User: A phenylalanine on the transcription and mRNA export factor SUS1 is surrounded by side chains from both helices of a 74-residue minibinder. How should I judge mutations to this binder?

Target: MSSVEEIKVQVHEKLVETGEYDSLQAQLRLKLVESGWFDNVNRLALDKLSTEENPQFDLIAQSLEDQALSLVPDSVKIEMLQKIRKFLDNWTADNSN

Starting binder: SKSLRERLEEIVERYIEEARREMRRRVRRVAEEVEGGGRGELRRAMVEVIEIVIDFALEMLLALLIAEVILELN

Computed backbone of the complex, before any changes:
Amino acid sequence: MSSVEEIKVQVHEKLVETGEYDSLQAQLRLKLVESGWFDNVNRLALDKLSTEENPQFDLIAQSLEDQALSLVPDSVKIEMLQKIRKFLDNWTADNSN
Amino acid sequence: SKSLRERLEEIVERYIEEARREMRRRVRRVAEEVEGGGRGELRRAMVEVIEIVIDFALEMLLALLIAEVILELN
């Protein structure tokens, strides 16, 4: 296991242990709803269901996956990065000896 | 030898692919449960599929953002 894998595992475990991972997911979801992202994803999915005679849910999910990522506003990414940075800075400060 | 960024990207990519496979399994299960249903049942199933895809998208986004911060710390 590389040192990068150890760091990634430690960060993930700390986020889960403290409840911050769930908090970050909730905040990300809220910011995406506020930006209209959720409405856009819903509209795309329901449009495909209404226009296709034999909707293939696997293919629709694949299309949603591709479009969902491209639709994320840069402002949401920046805000979430700032939150993650703050947590990790606090964590490293708390663990310093 | 690979850079820190390349190594982290590989780890995150593997994690995301495993999450994608789980997302696809959940979607397939919903599709099988609604097979042969009327339009009302299909609409409710699509709402569930949307939630499954959103759960995956949130997990993927957080994994990518966390990785980016880890790179900044190193």
């Amino acid at each position: 296991m590389s040192s990068v894998e150890e760091i990634k595992v430690q960060v993930h475990e700390k986020l889960v242990e403290t409840g911050e991972y769930d908090s970050l997911q909730a905040q990300l979801r809220l910011k995406l709803v506020e930006s209209g992202w959720f409405d856009n994803v819903n509209r795309l999915a329901l449009d495909k269901l209404s226009t296709e005679e034999n909707p293939q849910f696997d293919l629709i999910a694949q299309s949603l996956e591709d479009q969902a990522l491209s639709l994320v506003p840069d402002s949401v990414k920046i805000e979430m990065l700032q939150k993650i940075r703050k947590f990790l800075d606090n964590w490293t400060a708390d663990n310093s000896n | 030898s690979k850079s820190l960024r390349e190594r982290l990207e590989e780890i995150v990519e593997r994690y995301i692919e495993e999450a994608r496979r789980e997302m696809r399994r959940r979607v397939r299960r919903v599709a099988e449960e609604v097979e042969g249903g009327g339009r009302g049942e299909l609409r409710r199933a699509m709402v569930e599929v949307i939630e499954i895809v959103i759960d995956f998208a949130l997990e993927m986004l957080l994994a990518l953002l966390i990785a980016e911060v880890i790179l900044e710390l190193n």

Reply: That is target Phe57. Compare each trial with the incumbent, the best design so far. Structures and binding outcomes alike are computed predictions, not measurements. Mutated positions are the binder's, and the residues they touch are the target's.

User: Arg20 in helix 1 forms a salt bridge with target Glu65, and Glu59 in helix 2 grazes Tyr21. Is Arg20→Tyr with Glu59→Asp expected to enhance or reduce affinity?

Reply: It is expected to reduce it greatly. No reliable binding arrangement emerges. Losing the salt bridge may matter, but neither mutation is isolated.

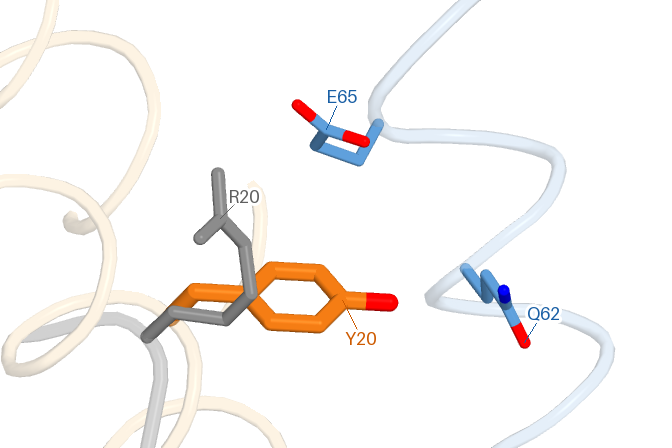
Arg20→Tyr near target Gln62 and Glu65, with the old side chain gray, the new one orange and target residues blue. Here and below, any dashes link polar atoms that lie close in one sampled model; some don't hold up in repeat predictions, and the text doesn't count them.

User: Leu62 in helix 2 rests against Tyr21, Leu24, Gln25 and Leu28. Does Leu62→Tyr enhance binding?

Reply: No, predicted binding falls sharply, and the binder cannot be placed with confidence. The larger, polar-tipped ring probably fits poorly here.

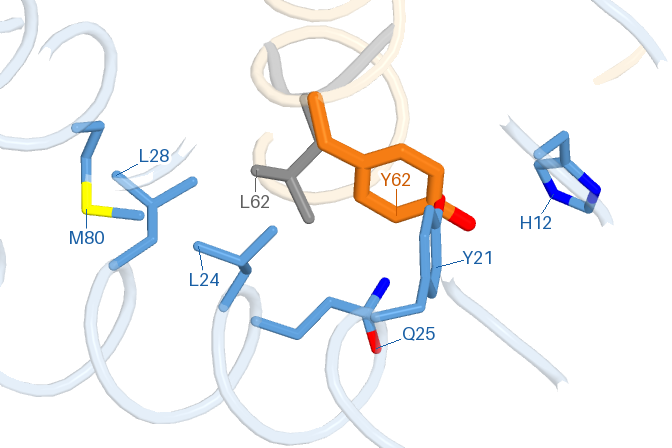
Leu62→Tyr laid onto the earlier pose, near target Tyr21, Leu24, Gln25 and Leu28.

User: In helix 2, Ala45 touches Phe57, and Leu61 touches Leu28, Leu69 and Val72. What do Ala45→Tyr and Leu61→Met do to the strength of the complex?

Reply: Nothing notable is predicted. The tyrosine stays on Phe57, and the methionine adds Leu32 and Trp37 without evident benefit.

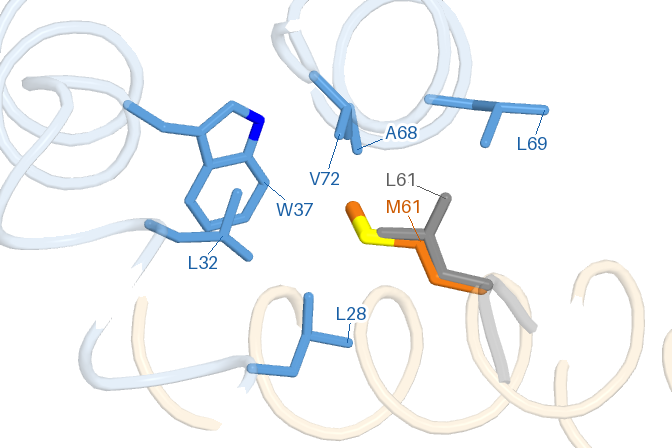
Leu61→Met among target Leu28, Leu32, Trp37 and Leu69.

User: Leu65 in helix 2 lies against Met80 and Leu81. True or false: Leu65→Glu would favor binding.

Reply: True, by a large predicted margin, making this the incumbent. The glutamate lies along Leu81, Ile84, Arg85 and Leu88, and forms a salt bridge with Arg85, a likely source of the gain. The pose also shifts: binder Tyr15 reaches Lys8, while binder Leu4 leaves Val4.

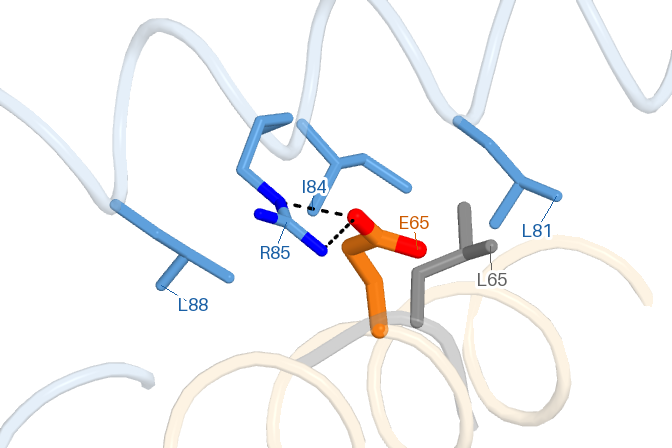
Leu65→Glu near target Leu81, Ile84, Arg85 and Leu88, with the old binder laid onto the new pose.

User: Binder Leu62 now meets Leu15, Tyr21 and Ile84. Is Leu62→Ile an upgrade?

Reply: No, it is a predicted sideways move, so leucine stays. Isoleucine keeps the same partners, plausibly because its size and hydrophobicity are similar.

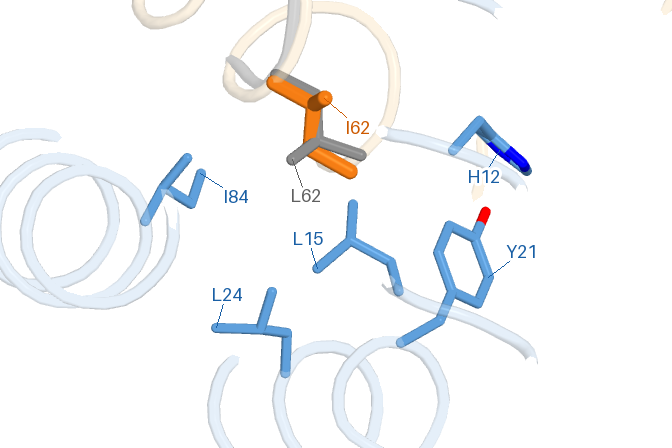
Leu62→Ile beside target Leu15, Tyr21 and Ile84.

User: Binder Glu65 pairs with Arg85 amid nonpolar neighbors. After Glu65→Tyr, does binding go down?

Reply: Yes, predicted binding drops steeply. Tyrosine touches Ile84, Arg85 and Leu88 but loses Leu81 and the salt bridge, suggesting that a ring cannot replace the charge.

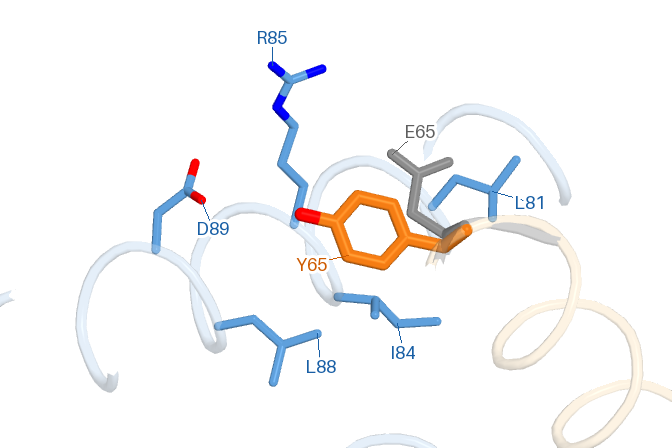
Glu65→Tyr beside target Ile84, Arg85 and Leu88.

User: Arg14 in helix 1 forms a salt bridge with Glu5, and Leu42 in helix 2 contacts Leu49 and Phe57. Should Arg14→Val with Leu42→Ala enhance or reduce affinity?

Reply: A large reduction is expected. Valine finds no lasting partner, alanine only brushes Phe57, and the pose shifts. Either the lost charge pair or the lost packing could be responsible.

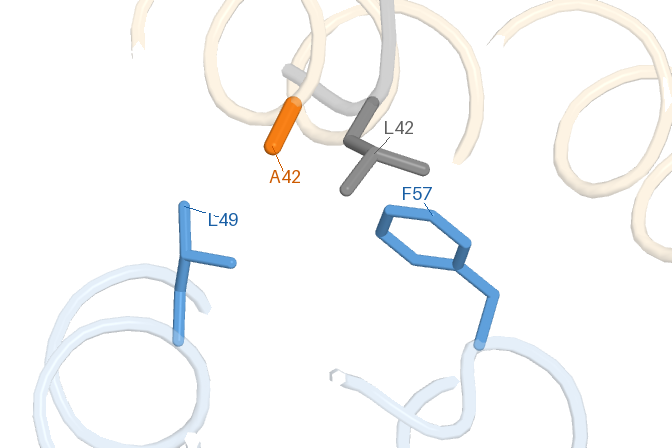
Leu42→Ala near target Leu49 and Phe57.

User: Leu42 again starts against Leu49 and Phe57, while Val53, further along helix 2, touches target Glu65 and Leu69. Does Leu42→Met with Val53→Ile enhance binding?

Reply: Yes, modelled binding improves, and both join the incumbent. Methionine keeps the same partners, isoleucine adds Leu64 and Ala68, and binder Arg39 reaches Pro55. Fuller nonpolar packing may explain it, though the credit cannot be divided.

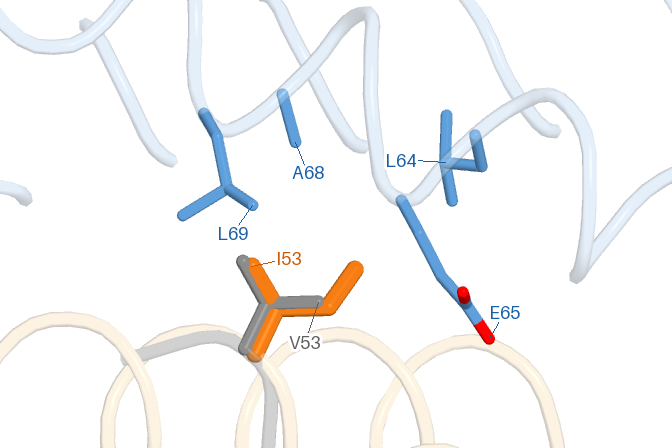
Val53→Ile among target Leu64, Glu65, Ala68 and Leu69.

User: In helix 2, Arg43 touches Leu46, and Glu59 leans on Tyr21 and hydrogen-bonds to it. What do Arg43→Asn and Glu59→Asp do to the complex?

Reply: Its predicted strength hardly changes, so neither is kept. Asparagine still touches Leu46, and the shorter aspartate retains only the hydrogen bond, which may suffice.

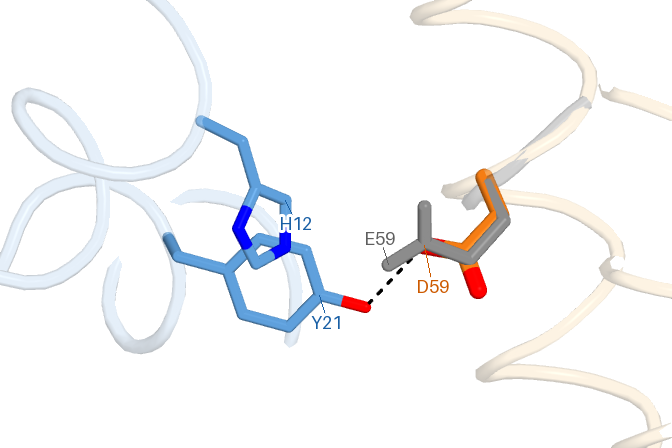
Glu59→Asp near target His12 and Tyr21.

User: Binder Ala45 touches Phe57, and binder Glu65 pairs with Arg85. True or false: Ala45→Tyr with Glu65→Val would favor binding.

Reply: False; the pair is predicted to disfavor it. Tyrosine stays on Phe57, and valine keeps glutamate's neighbors but not its salt bridge. That loss is the likelier cause given the earlier trials at position 65, although it is not isolated here.

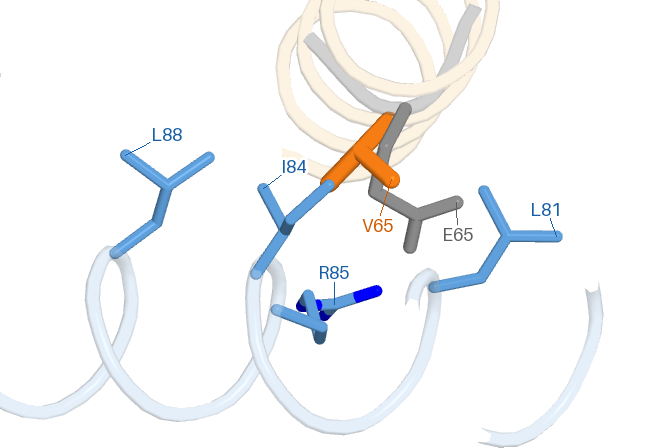
Glu65→Val beside target Leu81, Ile84, Arg85 and Leu88.

User: Arg39, early in helix 2, touches Pro55 and hydrogen-bonds to the backbone of Leu49 and Glu53. Is Arg39→Leu an upgrade?

Reply: No, computed binding is about the same, and arginine stays. Leucine simply rests on Leu49. Perhaps the hydrogen bonds contribute little, or the new packing offsets their loss.

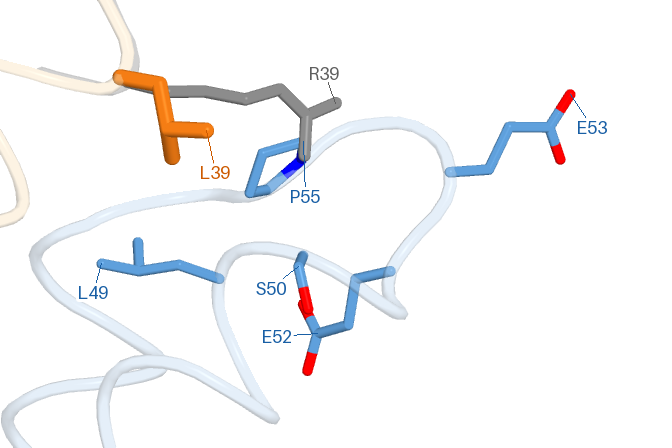
Arg39→Leu near target Leu49, Glu53 and Pro55.

User: Tyr15 in helix 1 touches Lys8, and Glu51 in helix 2 forms a salt bridge with target Arg29. After Tyr15→Trp and Glu51→Tyr, does binding go down?

Reply: No, it is predicted to rise, and this becomes the incumbent. Tryptophan covers Val4, Glu5 and Lys8 and hydrogen-bonds to Glu5. Tyrosine lies against Arg29 and Phe38, while binder Asp55 takes over the salt bridge. Either ring may help by covering more surface.

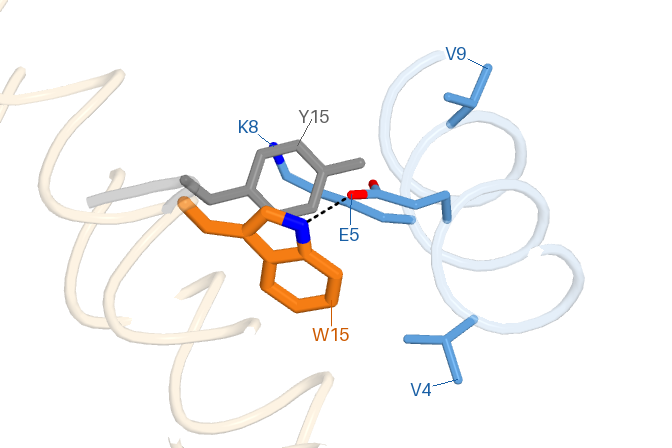
Tyr15→Trp beside target Val4, Glu5 and Lys8.

User: In helix 2, Met42 contacts Leu49 and Phe57, and Met46 contacts target Ala45, Phe57, Ile60 and Ala61. Is Met42→Ile with Met46→Phe expected to enhance or reduce affinity?

Reply: It is expected to do neither, so both methionines stay. Isoleucine only skims its partners, while phenylalanine keeps those of the old residue. Binder Val47 gains Phe38, possibly offsetting the losses.

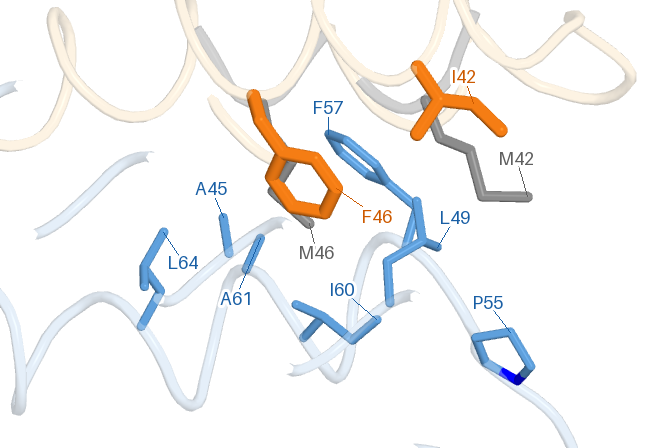
Met46→Phe and Met42→Ile near target Leu49, Phe57 and Ile60.

User: Binder Leu62 still meets Leu15, Tyr21 and Ile84. Does Leu62→Val enhance binding?

Reply: No, predicted binding is essentially unaltered, and leucine stays. Valine retains only Ile84, suggesting that the other contacts are dispensable.

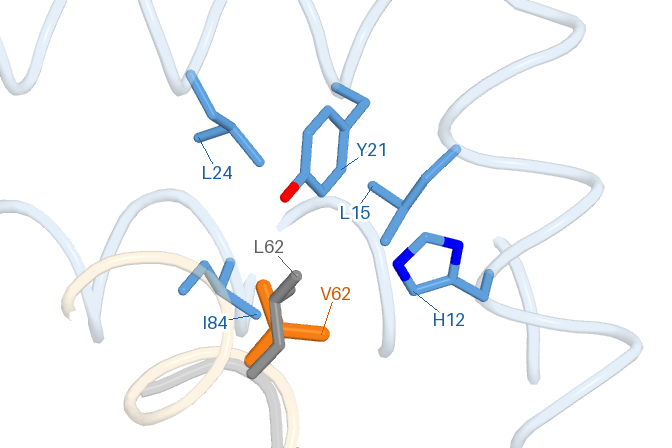
Leu62→Val near target Leu15, Tyr21 and Ile84.

User: Binder Ile53 touches target Leu64, Glu65, Ala68 and Leu69. What does Ile53→Phe do to the strength of the complex?

Reply: Nothing notable in the prediction, so isoleucine remains. The ring keeps all but Leu69, and its bulk seems tolerated without adding anything.

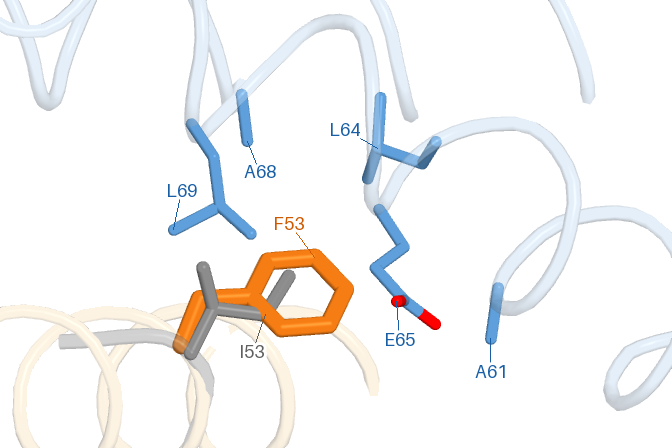
Ile53→Phe among target Leu64, Glu65, Ala68 and Leu69.

User: Binder Met42 touches Leu49 and Phe57, and binder Tyr51 touches Arg29 and Phe38. True or false: Met42→Arg with Tyr51→Gln would favor binding.

Reply: False; predicted binding is far weaker. Arginine merely grazes Leu49, Pro55 and Phe57. Glutamine hydrogen-bonds to Arg29 but loses Phe38, and binder Trp15 loses its hydrogen bond to Glu5. A charge on a nonpolar patch, the missing ring, or both could be responsible.

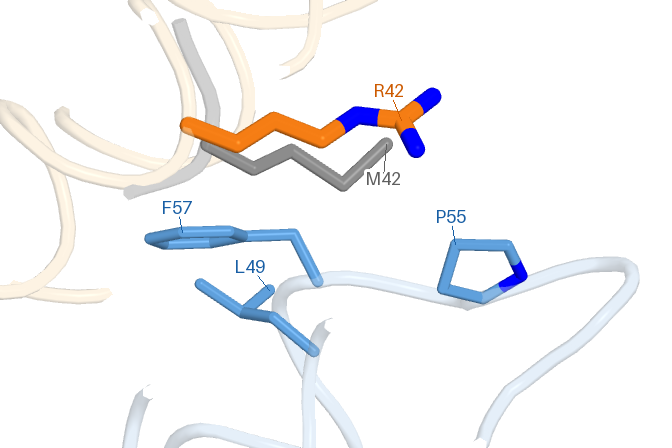
Met42→Arg near target Leu49, Pro55 and Phe57.

User: Which design is best overall?

Reply: The incumbent carrying Tyr15→Trp, Leu42→Met, Glu51→Tyr, Val53→Ile and Leu65→Glu. It is predicted to bind far better than the start, with a confidently modelled interface.

Final binder: SKSLRERLEEIVERWIEEARREMRRRVRRVAEEVEGGGRGEMRRAMVEVIYIIIDFALEMLLALEIAEVILELN

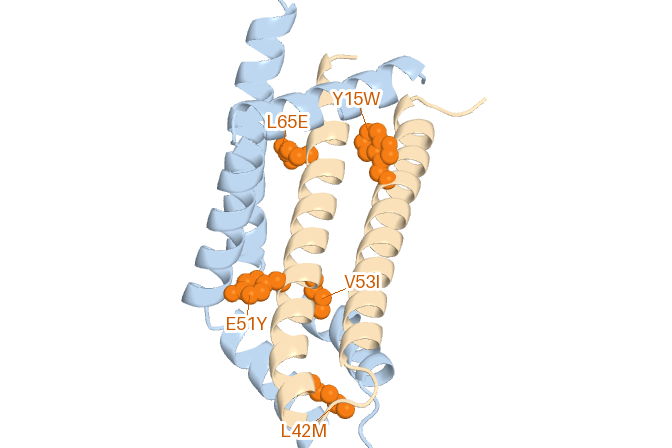
The final complex, with the target pale blue, the binder pale orange and the side chains that differ from the start as orange spheres.

User: What does this target want from a binder?

Reply: The predictions most clearly favor glutamate at binder position 65, pairing with target Arg85. They also favor two pairs whose members' contributions remain unseparated. One is nonpolar: Met42 against target Leu49 and Phe57, with Ile53 against Leu64 and Ala68. The other is aromatic: Trp15 over target Val4, Glu5 and Lys8, with Tyr51 against Arg29 and Phe38. Binder position 62 accepts leucine, isoleucine or valine.

The predictions argue against giving up the charge at 65 and, at least in the starting pose, against tyrosine at 62. Alanine or arginine at 42, glutamine at 51, and replacing binder Arg14 or Arg20 also look risky, although each appears only alongside another mutation.